# Shaping an antibody against the helices of ZapA

The antibody Fv studied here covers a largely helical surface of Pseudomonas ZapA, where alanines and leucines lie among charged and polar side chains. ZapA is a cell division protein that acts on FtsZ.

Target sequence: MNSDNAVSVLSFFGRDYALKAPSGKQKLLEESAALLRAHIADIQQKRPAMRSDELLLLAALSVCSAHLEMQEQHRQQLESVEQRLMATRDRIQLQLDLAAG

Starting design: VH: EVQLVESGGGLVQPKGSLKLSCATSGFTFSNHAMHWVRQAPGKDLEWVARIESFVFDYATYYAASVKDRITISRDDSQSMLYLEMNSLRSEDTAMYYCVRGQSFALPGTMAFWGQGTTLTVSS VL: EIQMTQTTSSLSASLGDRVTISCRASQDIKGRLNWYQQQPDGAVKLLIYYASLLHSGVPSRFSGSGSGTDYSLTITNLEQEDIATYFCQQSGSDAYTFGGGTKLEIK

In silico complex, binder last:
Amino acid sequence: MNSDNAVSVLSFFGRDYALKAPSGKQKLLEESAALLRAHIADIQQKRPAMRSDELLLLAALSVCSAHLEMQEQHRQQLESVEQRLMATRDRIQLQLDLAAG
Amino acid sequence: EVQLVESGGGLVQPKGSLKLSCATSGFTFSNHAMHWVRQAPGKDLEWVARIESFVFDYATYYAASVKDRITISRDDSQSMLYLEMNSLRSEDTAMYYCVRGQSFALPGTMAFWGQGTTLTVSS
Amino acid sequence: EIQMTQTTSSLSASLGDRVTISCRASQDIKGRLNWYQQQPDGAVKLLIYYASLLHSGVPSRFSGSGSGTDYSLTITNLEQEDIATYFCQQSGSDAYTFGGGTKLEIK
Repeated sequence: MNSDNAVSVLSFFGRDYALKAPSGKQKLLEESAALLRAHIADIQQKRPAMRSDELLLLAALSVCSAHLEMQEQHRQQLESVEQRLMATRDRIQLQLDLAAG
Repeated sequence: EVQLVESGGGLVQPKGSLKLSCATSGFTFSNHAMHWVRQAPGKDLEWVARIESFVFDYATYYAASVKDRITISRDDSQSMLYLEMNSLRSEDTAMYYCVRGQSFALPGTMAFWGQGTTLTVSS
Repeated sequence: EIQMTQTTSSLSASLGDRVTISCRASQDIKGRLNWYQQQPDGAVKLLIYYASLLHSGVPSRFSGSGSGTDYSLTITNLEQEDIATYFCQQSGSDAYTFGGGTKLEIK
């Protein structure tokens, strides 16, 4: 099995784009394109006459909105972990204070 | 965190009416299509209805089995989804799930599910 | 409406196995096919969307493939938590439909 830098041909709106992926990243590029196509396909099904520039903008906003939603969920998870760590620290400090007294 | 909490289920007589509710939180409700999906005891999942977000003009879609008896609606100011059911039949007995799409461009990808509420239509 | 057929209603396998669950649509759905896992307690989770895209948080031992009318879900390295019922669902038309489900048991 040869390990080559690969050119991926990605099709959008009837045009082909030849894109190189960095070494080891071709699968990520292909998955990114598939994700974008999924968003485009649903909009296209509902609005078949929409201009491709408007359709792409709406699909991009959907992807960006999903990203920001995931980012906020990650922030909330980190905040919850931080609160548990602070509670553990406070319990340890209380034990230390009781042992010193 | 996305939360979907159904309520309003119960025991109803045939030809009766019932309105199910879904309280949502943890996301911008007005941006997302919403669904109802049901499952009769021991049976398959059945998609019932969808209501689109503002972006797609709040368009509604229904399964053929429930068309003209069921109305899906939403209140974006209160982040609430509703299912109004009339002329109830024994075949409407099921667990009813409130469901949100994965993103506003992927409404048909049902990524978030509530715990469900049970409707029983007495025979 | 588009009918979705899962011909295998029940499947028995051992921990660590690879299993494949099939789903067939009554017409071309152009890859608009999703897979769901329903736990014995009734909880439903999205696994795969658009035939092959892995939903956030789903283990990579789940994968989907197919096109046109024929689709499959593959689970490798089966674990105890994979005991569930698996449903396919099409979004290729305005009225969505689910397959009949495939119940997976560990022997």

All structures and outcomes here are computed predictions, not measurements, and real binding may differ. Antibody residues are marked heavy or light and numbered sequentially along each chain; all others belong to the target. Each round starts from the best design so far and is compared with it.

## The CDR3 loops and the target's D42 and Q45

Heavy P107 rests against the target's D42 and K46, while light S91 only grazes Q45. What comes of heavy P107A with light S91K?

Computed binding goes up, and both substitutions are kept. The backbone of heavy A107 hydrogen-bonds to D42, while light K91 forms a salt bridge with D42 and a backbone hydrogen bond to Q45. Replacing proline frees a backbone NH, which plausibly suits the acidic D42, though either change could account for the gain.

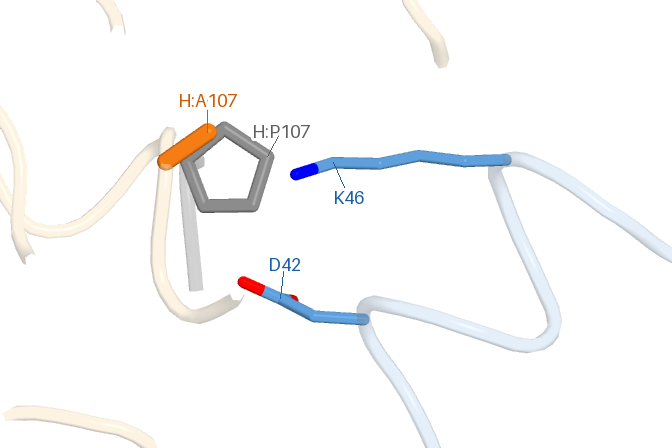
Heavy P107A beside D42 and K46, with the old side chain gray, the new one orange and target residues blue. In every panel, a dashed line is a polar contact in that particular model; only those that persist from model to model count as bonds in the text.

Heavy A111, farther along CDR-H3, has no steady contact with ZapA. Does heavy A111V matter?

The ranking hardly moves, so alanine stays. Valine makes no lasting contact either, which probably explains why its extra bulk counts for little.

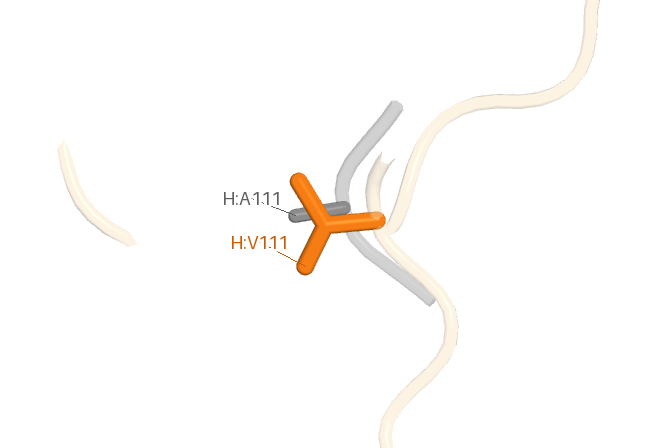
Heavy A111V, with no target residue near enough to draw.

## The heavy chain's hydrophobic contacts

Heavy F56 in CDR-H2 lies against K46, R47 and L58, and heavy A107 bonds to D42 through its backbone. How do heavy F56Y and heavy A107L fare together?

Predicted binding is about the same, and neither is adopted. The pose shifts: heavy Y56 keeps K46 and R47 but leaves L58, and heavy L107 meets A38, H39 and D42. The salt bridge from heavy D57 to R47 disappears, so gains and losses may cancel.

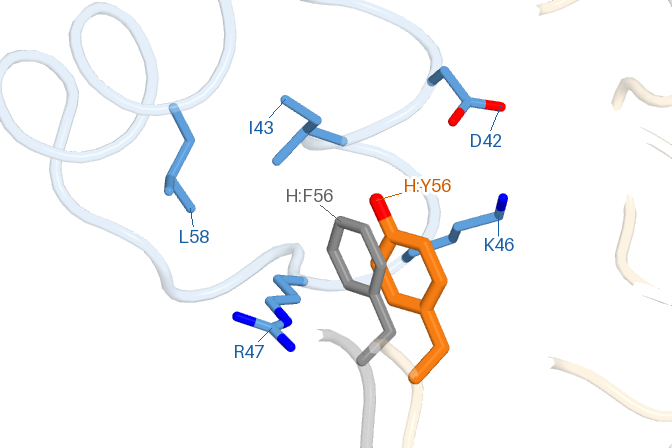
Heavy F56Y with the target's I43, K46, R47 and L58.

In CDR-H3, heavy F104 covers L61, S62 and S65 and makes a backbone hydrogen bond to K46, while heavy L106 touches A38 and H39. What follows from heavy F104D plus heavy L106G?

The predicted loss is large, and the pair is dropped. Heavy D104 finds no steady partner, and heavy G106 only brushes D42. Stripping two hydrophobic side chains from the helices is the likely cause, though their shares cannot be separated.

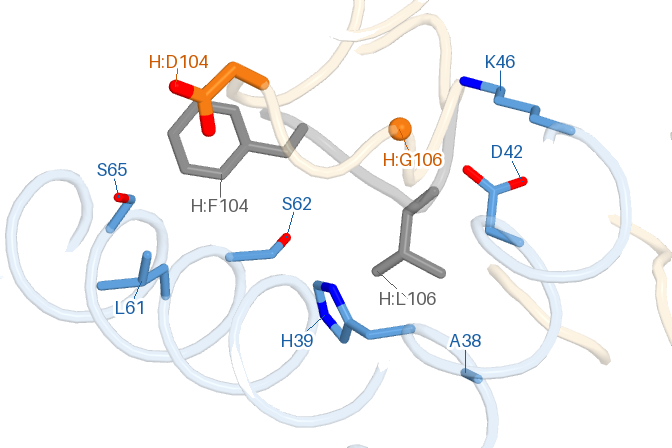
Heavy F104D and heavy L106G with the target's A38, H39, L61, S62 and S65.

## Where CDR-H3 and CDR-L3 meet the target

Heavy G108 has no stable target contact, and the backbone of light G92 hydrogen-bonds to Q45. What is the effect of heavy G108N with light G92P?

This design ranks lower, so both glycines remain. Heavy N108 reaches D42, but light P92 loses the bond to Q45, and heavy F104 loses its bond to K46. Proline's constrained backbone may fit poorly here, or the heavy loop may need glycine's flexibility.

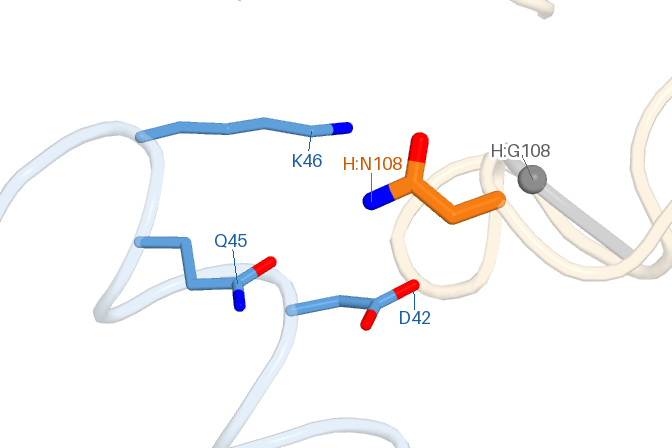
Heavy G108N near the target's D42, Q45 and K46.

Heavy Q102 makes no consistent contact, whereas light K91 has its salt bridge to D42 and backbone bond to Q45. Where do heavy Q102M and light K91Y lead?

They are predicted to improve binding, and both carry forward. Heavy M102 just skims E69, and light Y91 keeps the Q45 bond while giving up the salt bridge. New hydrogen bonds join the heavy G108 backbone to D42 and light R32 to the backbone of A41. D42 thus seems to manage without a positive partner when backbone groups engage it.

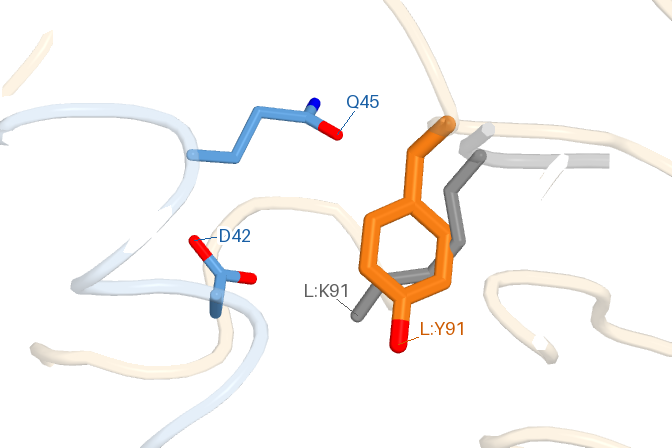
Light K91Y beside the target's D42 and Q45.

Heavy A105 sits against I43, with backbone hydrogen bonds to K46 and S62. What does removing its methyl group, through heavy A105G, do?

The result is a predicted gain, and glycine joins the best design so far. It retains the S62 bond, while heavy F56 now reaches I43, light Y91 settles against D42 and light D94 bonds to Q45, although other bonds to Q45 lapse. The smaller residue probably lets its neighbors fit more closely.

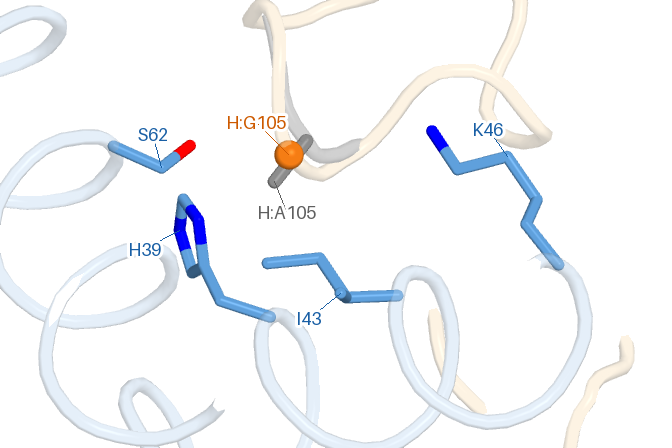
Heavy A105G among the target's H39, I43, K46 and S62.

## Along the helix from A34 to Q45

Light L53 in CDR-L2 touches the target's A34. How does light L53F compare?

Computed binding goes down sharply, and leucine is retained. Light F53 contacts both A34 and L35, but light Y50 loses R37, heavy F104 loses S65 and light D94 loses its Q45 bond. A rigid ring at this edge may nudge the rest of the antibody out of place.

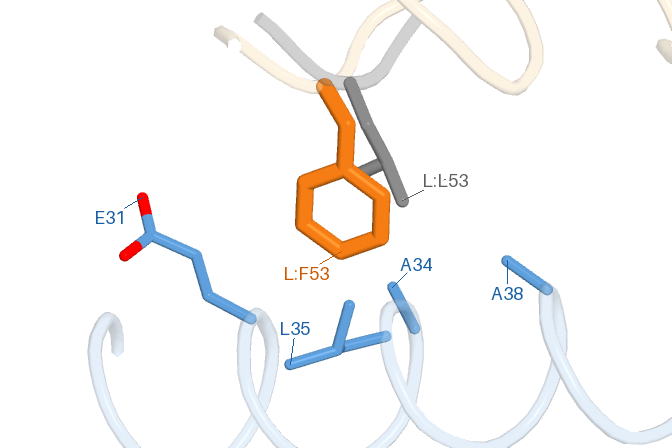
Light L53F with the target's E31, A34, L35 and A38.

Light R32 in CDR-L1 bonds to the A41 backbone and leans on Q45, while heavy A107 bonds to D42. What happens with heavy A107P and light R32F?

The pair is inferior by the score and is set aside. Heavy P107 touches D42 and K46, and light F32 touches A41 and Q45, but both positions lose their hydrogen bonds, as does heavy G108. Nonpolar contact appears to be a poor exchange for these bonds.

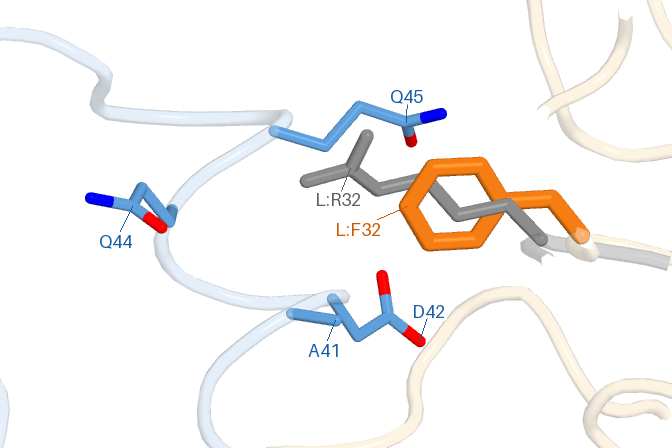
Light R32F beside the target's A41, D42, Q44 and Q45.

Heavy L106 rests on A38 and H39, and light L53 on A34. Do heavy L106I and light L53V change the ranking?

It stays about level, and both leucines remain. Heavy I106 now meets H39, D42 and S62, while light V53 still reaches A34. Both sites seem to accept another aliphatic shape.

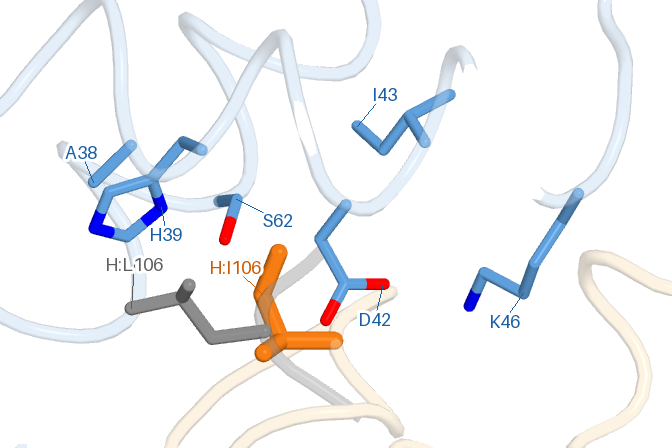
Heavy L106I with the target's A38, H39, D42 and S62.

## Across the two helices, from A38 and K46 to S62

Heavy E52 lies against K46 and forms a salt bridge with it, and heavy F104 covers L61, S62 and S65. What do heavy E52Y and heavy F104Y bring?

They are predicted to impair binding greatly, and neither is kept. Heavy Y52 still touches K46 but cannot pair with its charge. Heavy Y104 keeps the ring's contacts and bonds to the S62 backbone, while heavy S103 loses its own bond to S62. The missing salt bridge is a plausible cause, but the added hydroxyl on heavy Y104 may contribute.

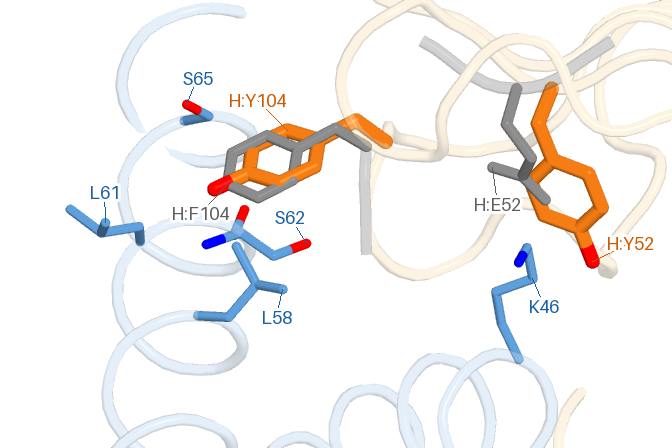
Heavy E52Y and heavy F104Y with the target's K46, L58, L61, S62 and S65.

Heavy G105 bonds to S62 through its backbone, and light Y50 in CDR-L2 spans R37, A38 and A41. How does the design respond to heavy G105I with light Y50M?

It ranks far lower and is discarded. No reliable pose emerges, so new contacts cannot be assigned. Isoleucine may crowd a site where glycine already outranks alanine, and losing the tyrosine ring could add to the cost.

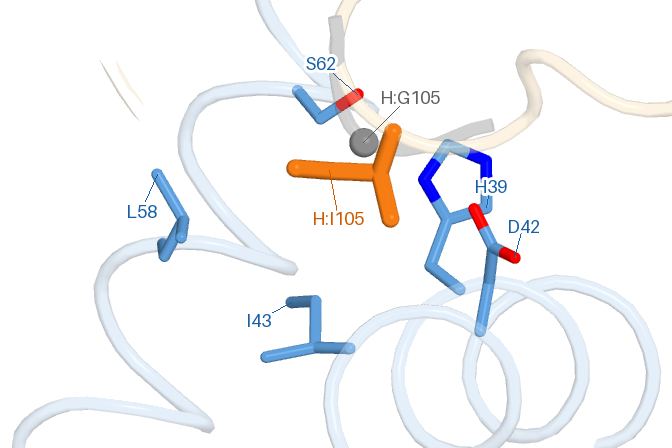
Heavy G105I among the target's H39, D42, I43, L58 and S62.

With heavy F104 on L61, S62 and S65, and heavy A107 bonded to D42, what results from heavy F104T plus heavy A107F?

A large predicted loss rules the pair out. Heavy T104 reaches only S62. Heavy F107 keeps the D42 bond and meets A38 and H39, but heavy L106 loses A38 and heavy G108 loses its D42 bond. A ring at this new position apparently cannot replace the one removed, and may itself disturb the loop.

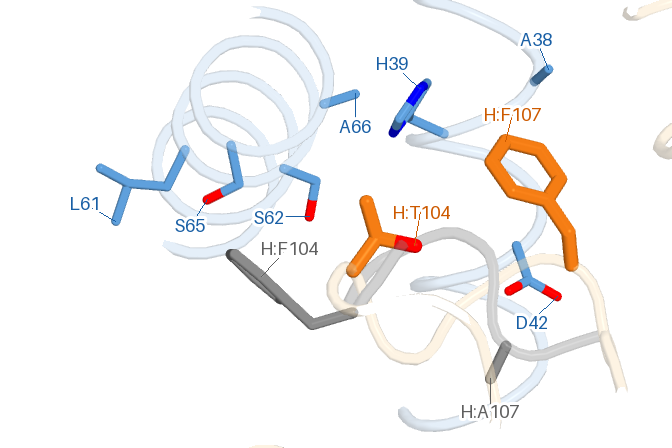
Heavy F104T and heavy A107F with the target's A38, H39, D42, L61, S62 and S65.

## Around A41 and the rim of the interface

Heavy A107 hydrogen-bonds to D42, and light R32 engages the A41 backbone and Q45. What if heavy A107P is paired with light R32N?

Computed binding falls steeply, so neither is taken up. Heavy P107 touches D42 without the hydrogen bond, and light N32 scarcely reaches A41. As in the other round that restores this proline, heavy R50 comes close to the like-charged K46. Lost bonds and repulsion could both contribute.

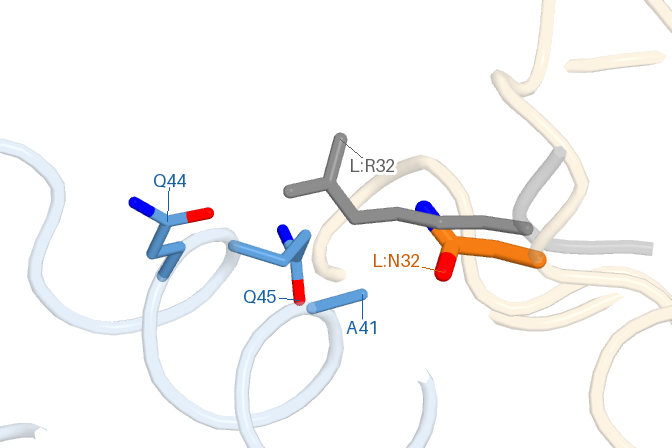
Light R32N near the target's A41, Q44 and Q45.

Light L53 contacts A34 at the edge of the site. What does light L53M do?

Predicted binding is essentially unchanged, and leucine stays. Methionine touches A34 and L35, as phenylalanine does, but without the losses elsewhere. Its flexibility may make it easier to accommodate than a ring.

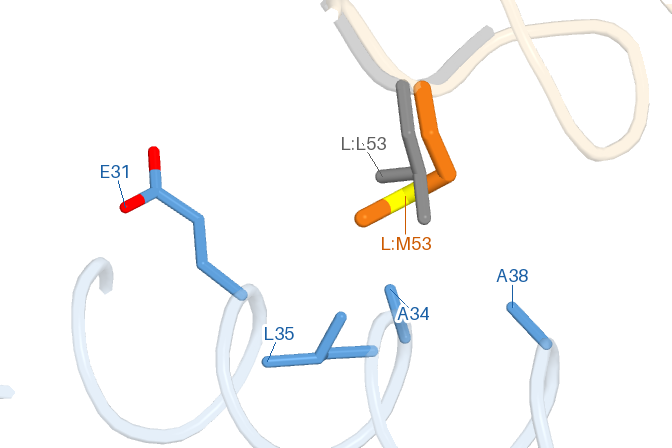
Light L53M with the target's E31, A34, L35 and A38.

Light D94 in CDR-L3 hydrogen-bonds to Q45. How does light D94S rank?

The two designs come out about even, and aspartate is retained. Serine makes only glancing contact with Q45, suggesting that this hydrogen bond is worth little.

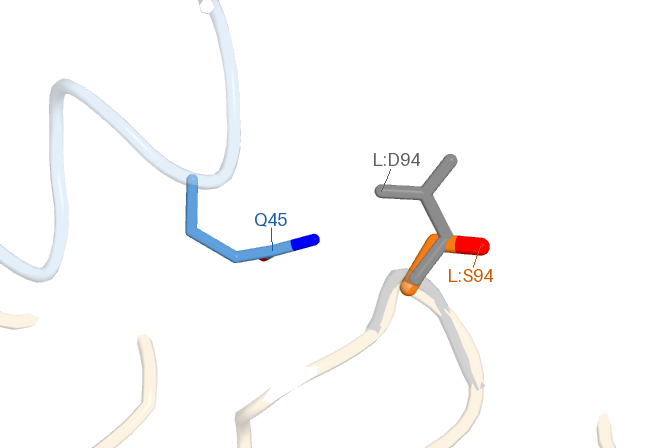
Light D94S beside the target's Q45.

Heavy F112, at the base of CDR-H3, has no persistent target contact. Does heavy F112M make a difference?

There is no clear predicted gain or loss, so phenylalanine remains. Methionine also makes no steady contact. The target's E69 loses its salt bridge with heavy R100 and gains a hydrogen bond from heavy H32, perhaps an even trade.

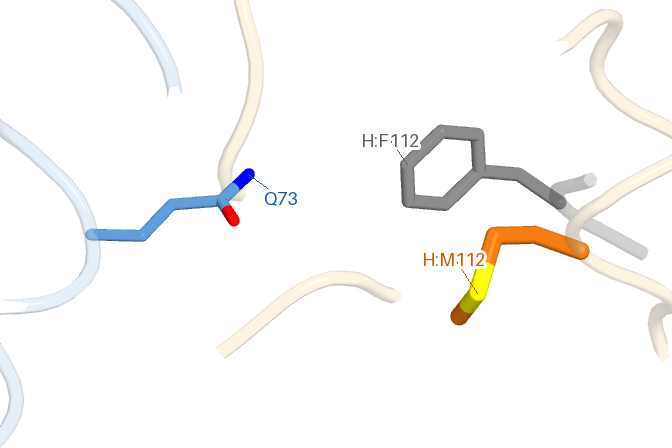
Heavy F112M near the target's Q73.

## The whole interface

The best design overall carries heavy Q102M, heavy A105G, heavy P107A and light S91Y, the last reached by way of lysine. It ranks far higher than the starting design, and its interface is predicted with moderate confidence. Of these substitutions, only heavy A105G is tested alone.

Final design: VH: EVQLVESGGGLVQPKGSLKLSCATSGFTFSNHAMHWVRQAPGKDLEWVARIESFVFDYATYYAASVKDRITISRDDSQSMLYLEMNSLRSEDTAMYYCVRGMSFGLAGTMAFWGQGTTLTVSS VL: EIQMTQTTSSLSASLGDRVTISCRASQDIKGRLNWYQQQPDGAVKLLIYYASLLHSGVPSRFSGSGSGTDYSLTITNLEQEDIATYFCQQYGSDAYTFGGGTKLEIK

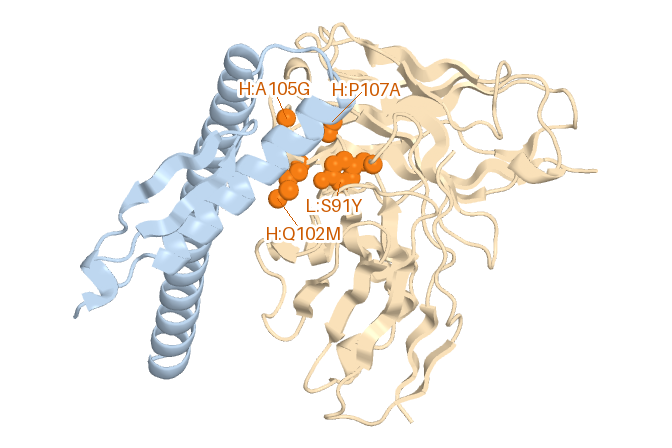
The final complex, with the target pale blue, the antibody pale orange and side chains that differ from the start as orange spheres.

The predictions favor a CDR-H3 that combines hydrophobic side chains with small residues whose backbones can approach ZapA. Heavy F104 supplies a ring over L61, S62 and S65, and heavy position 106 supplies leucine or isoleucine near H39. Glycine is preferred at heavy 105, beside S62, while heavy A107 and heavy G108 offer backbone hydrogen bonds to D42.

Around this center, the favored design pairs acidic heavy E52 and heavy D57 with K46 and R47. It places aromatic rings at heavy 56, light 50 and light 91, and uses the long hydrogen-bond donor light R32 to reach the A41 backbone. Support for these choices comes from modelled contacts and paired substitutions, so their individual weights are uncertain. Light 53 accepts leucine, valine or methionine, and the changes tried at light 94, heavy 111 and heavy 112 matter little.

The predictions argue most directly against phenylalanine at light 53. They also disfavor combinations that remove the ring at heavy 104, add bulk at heavy 105, give up the salt bridge to K46, or put proline at heavy 107 or light 92, where the backbone can otherwise hydrogen-bond to the target.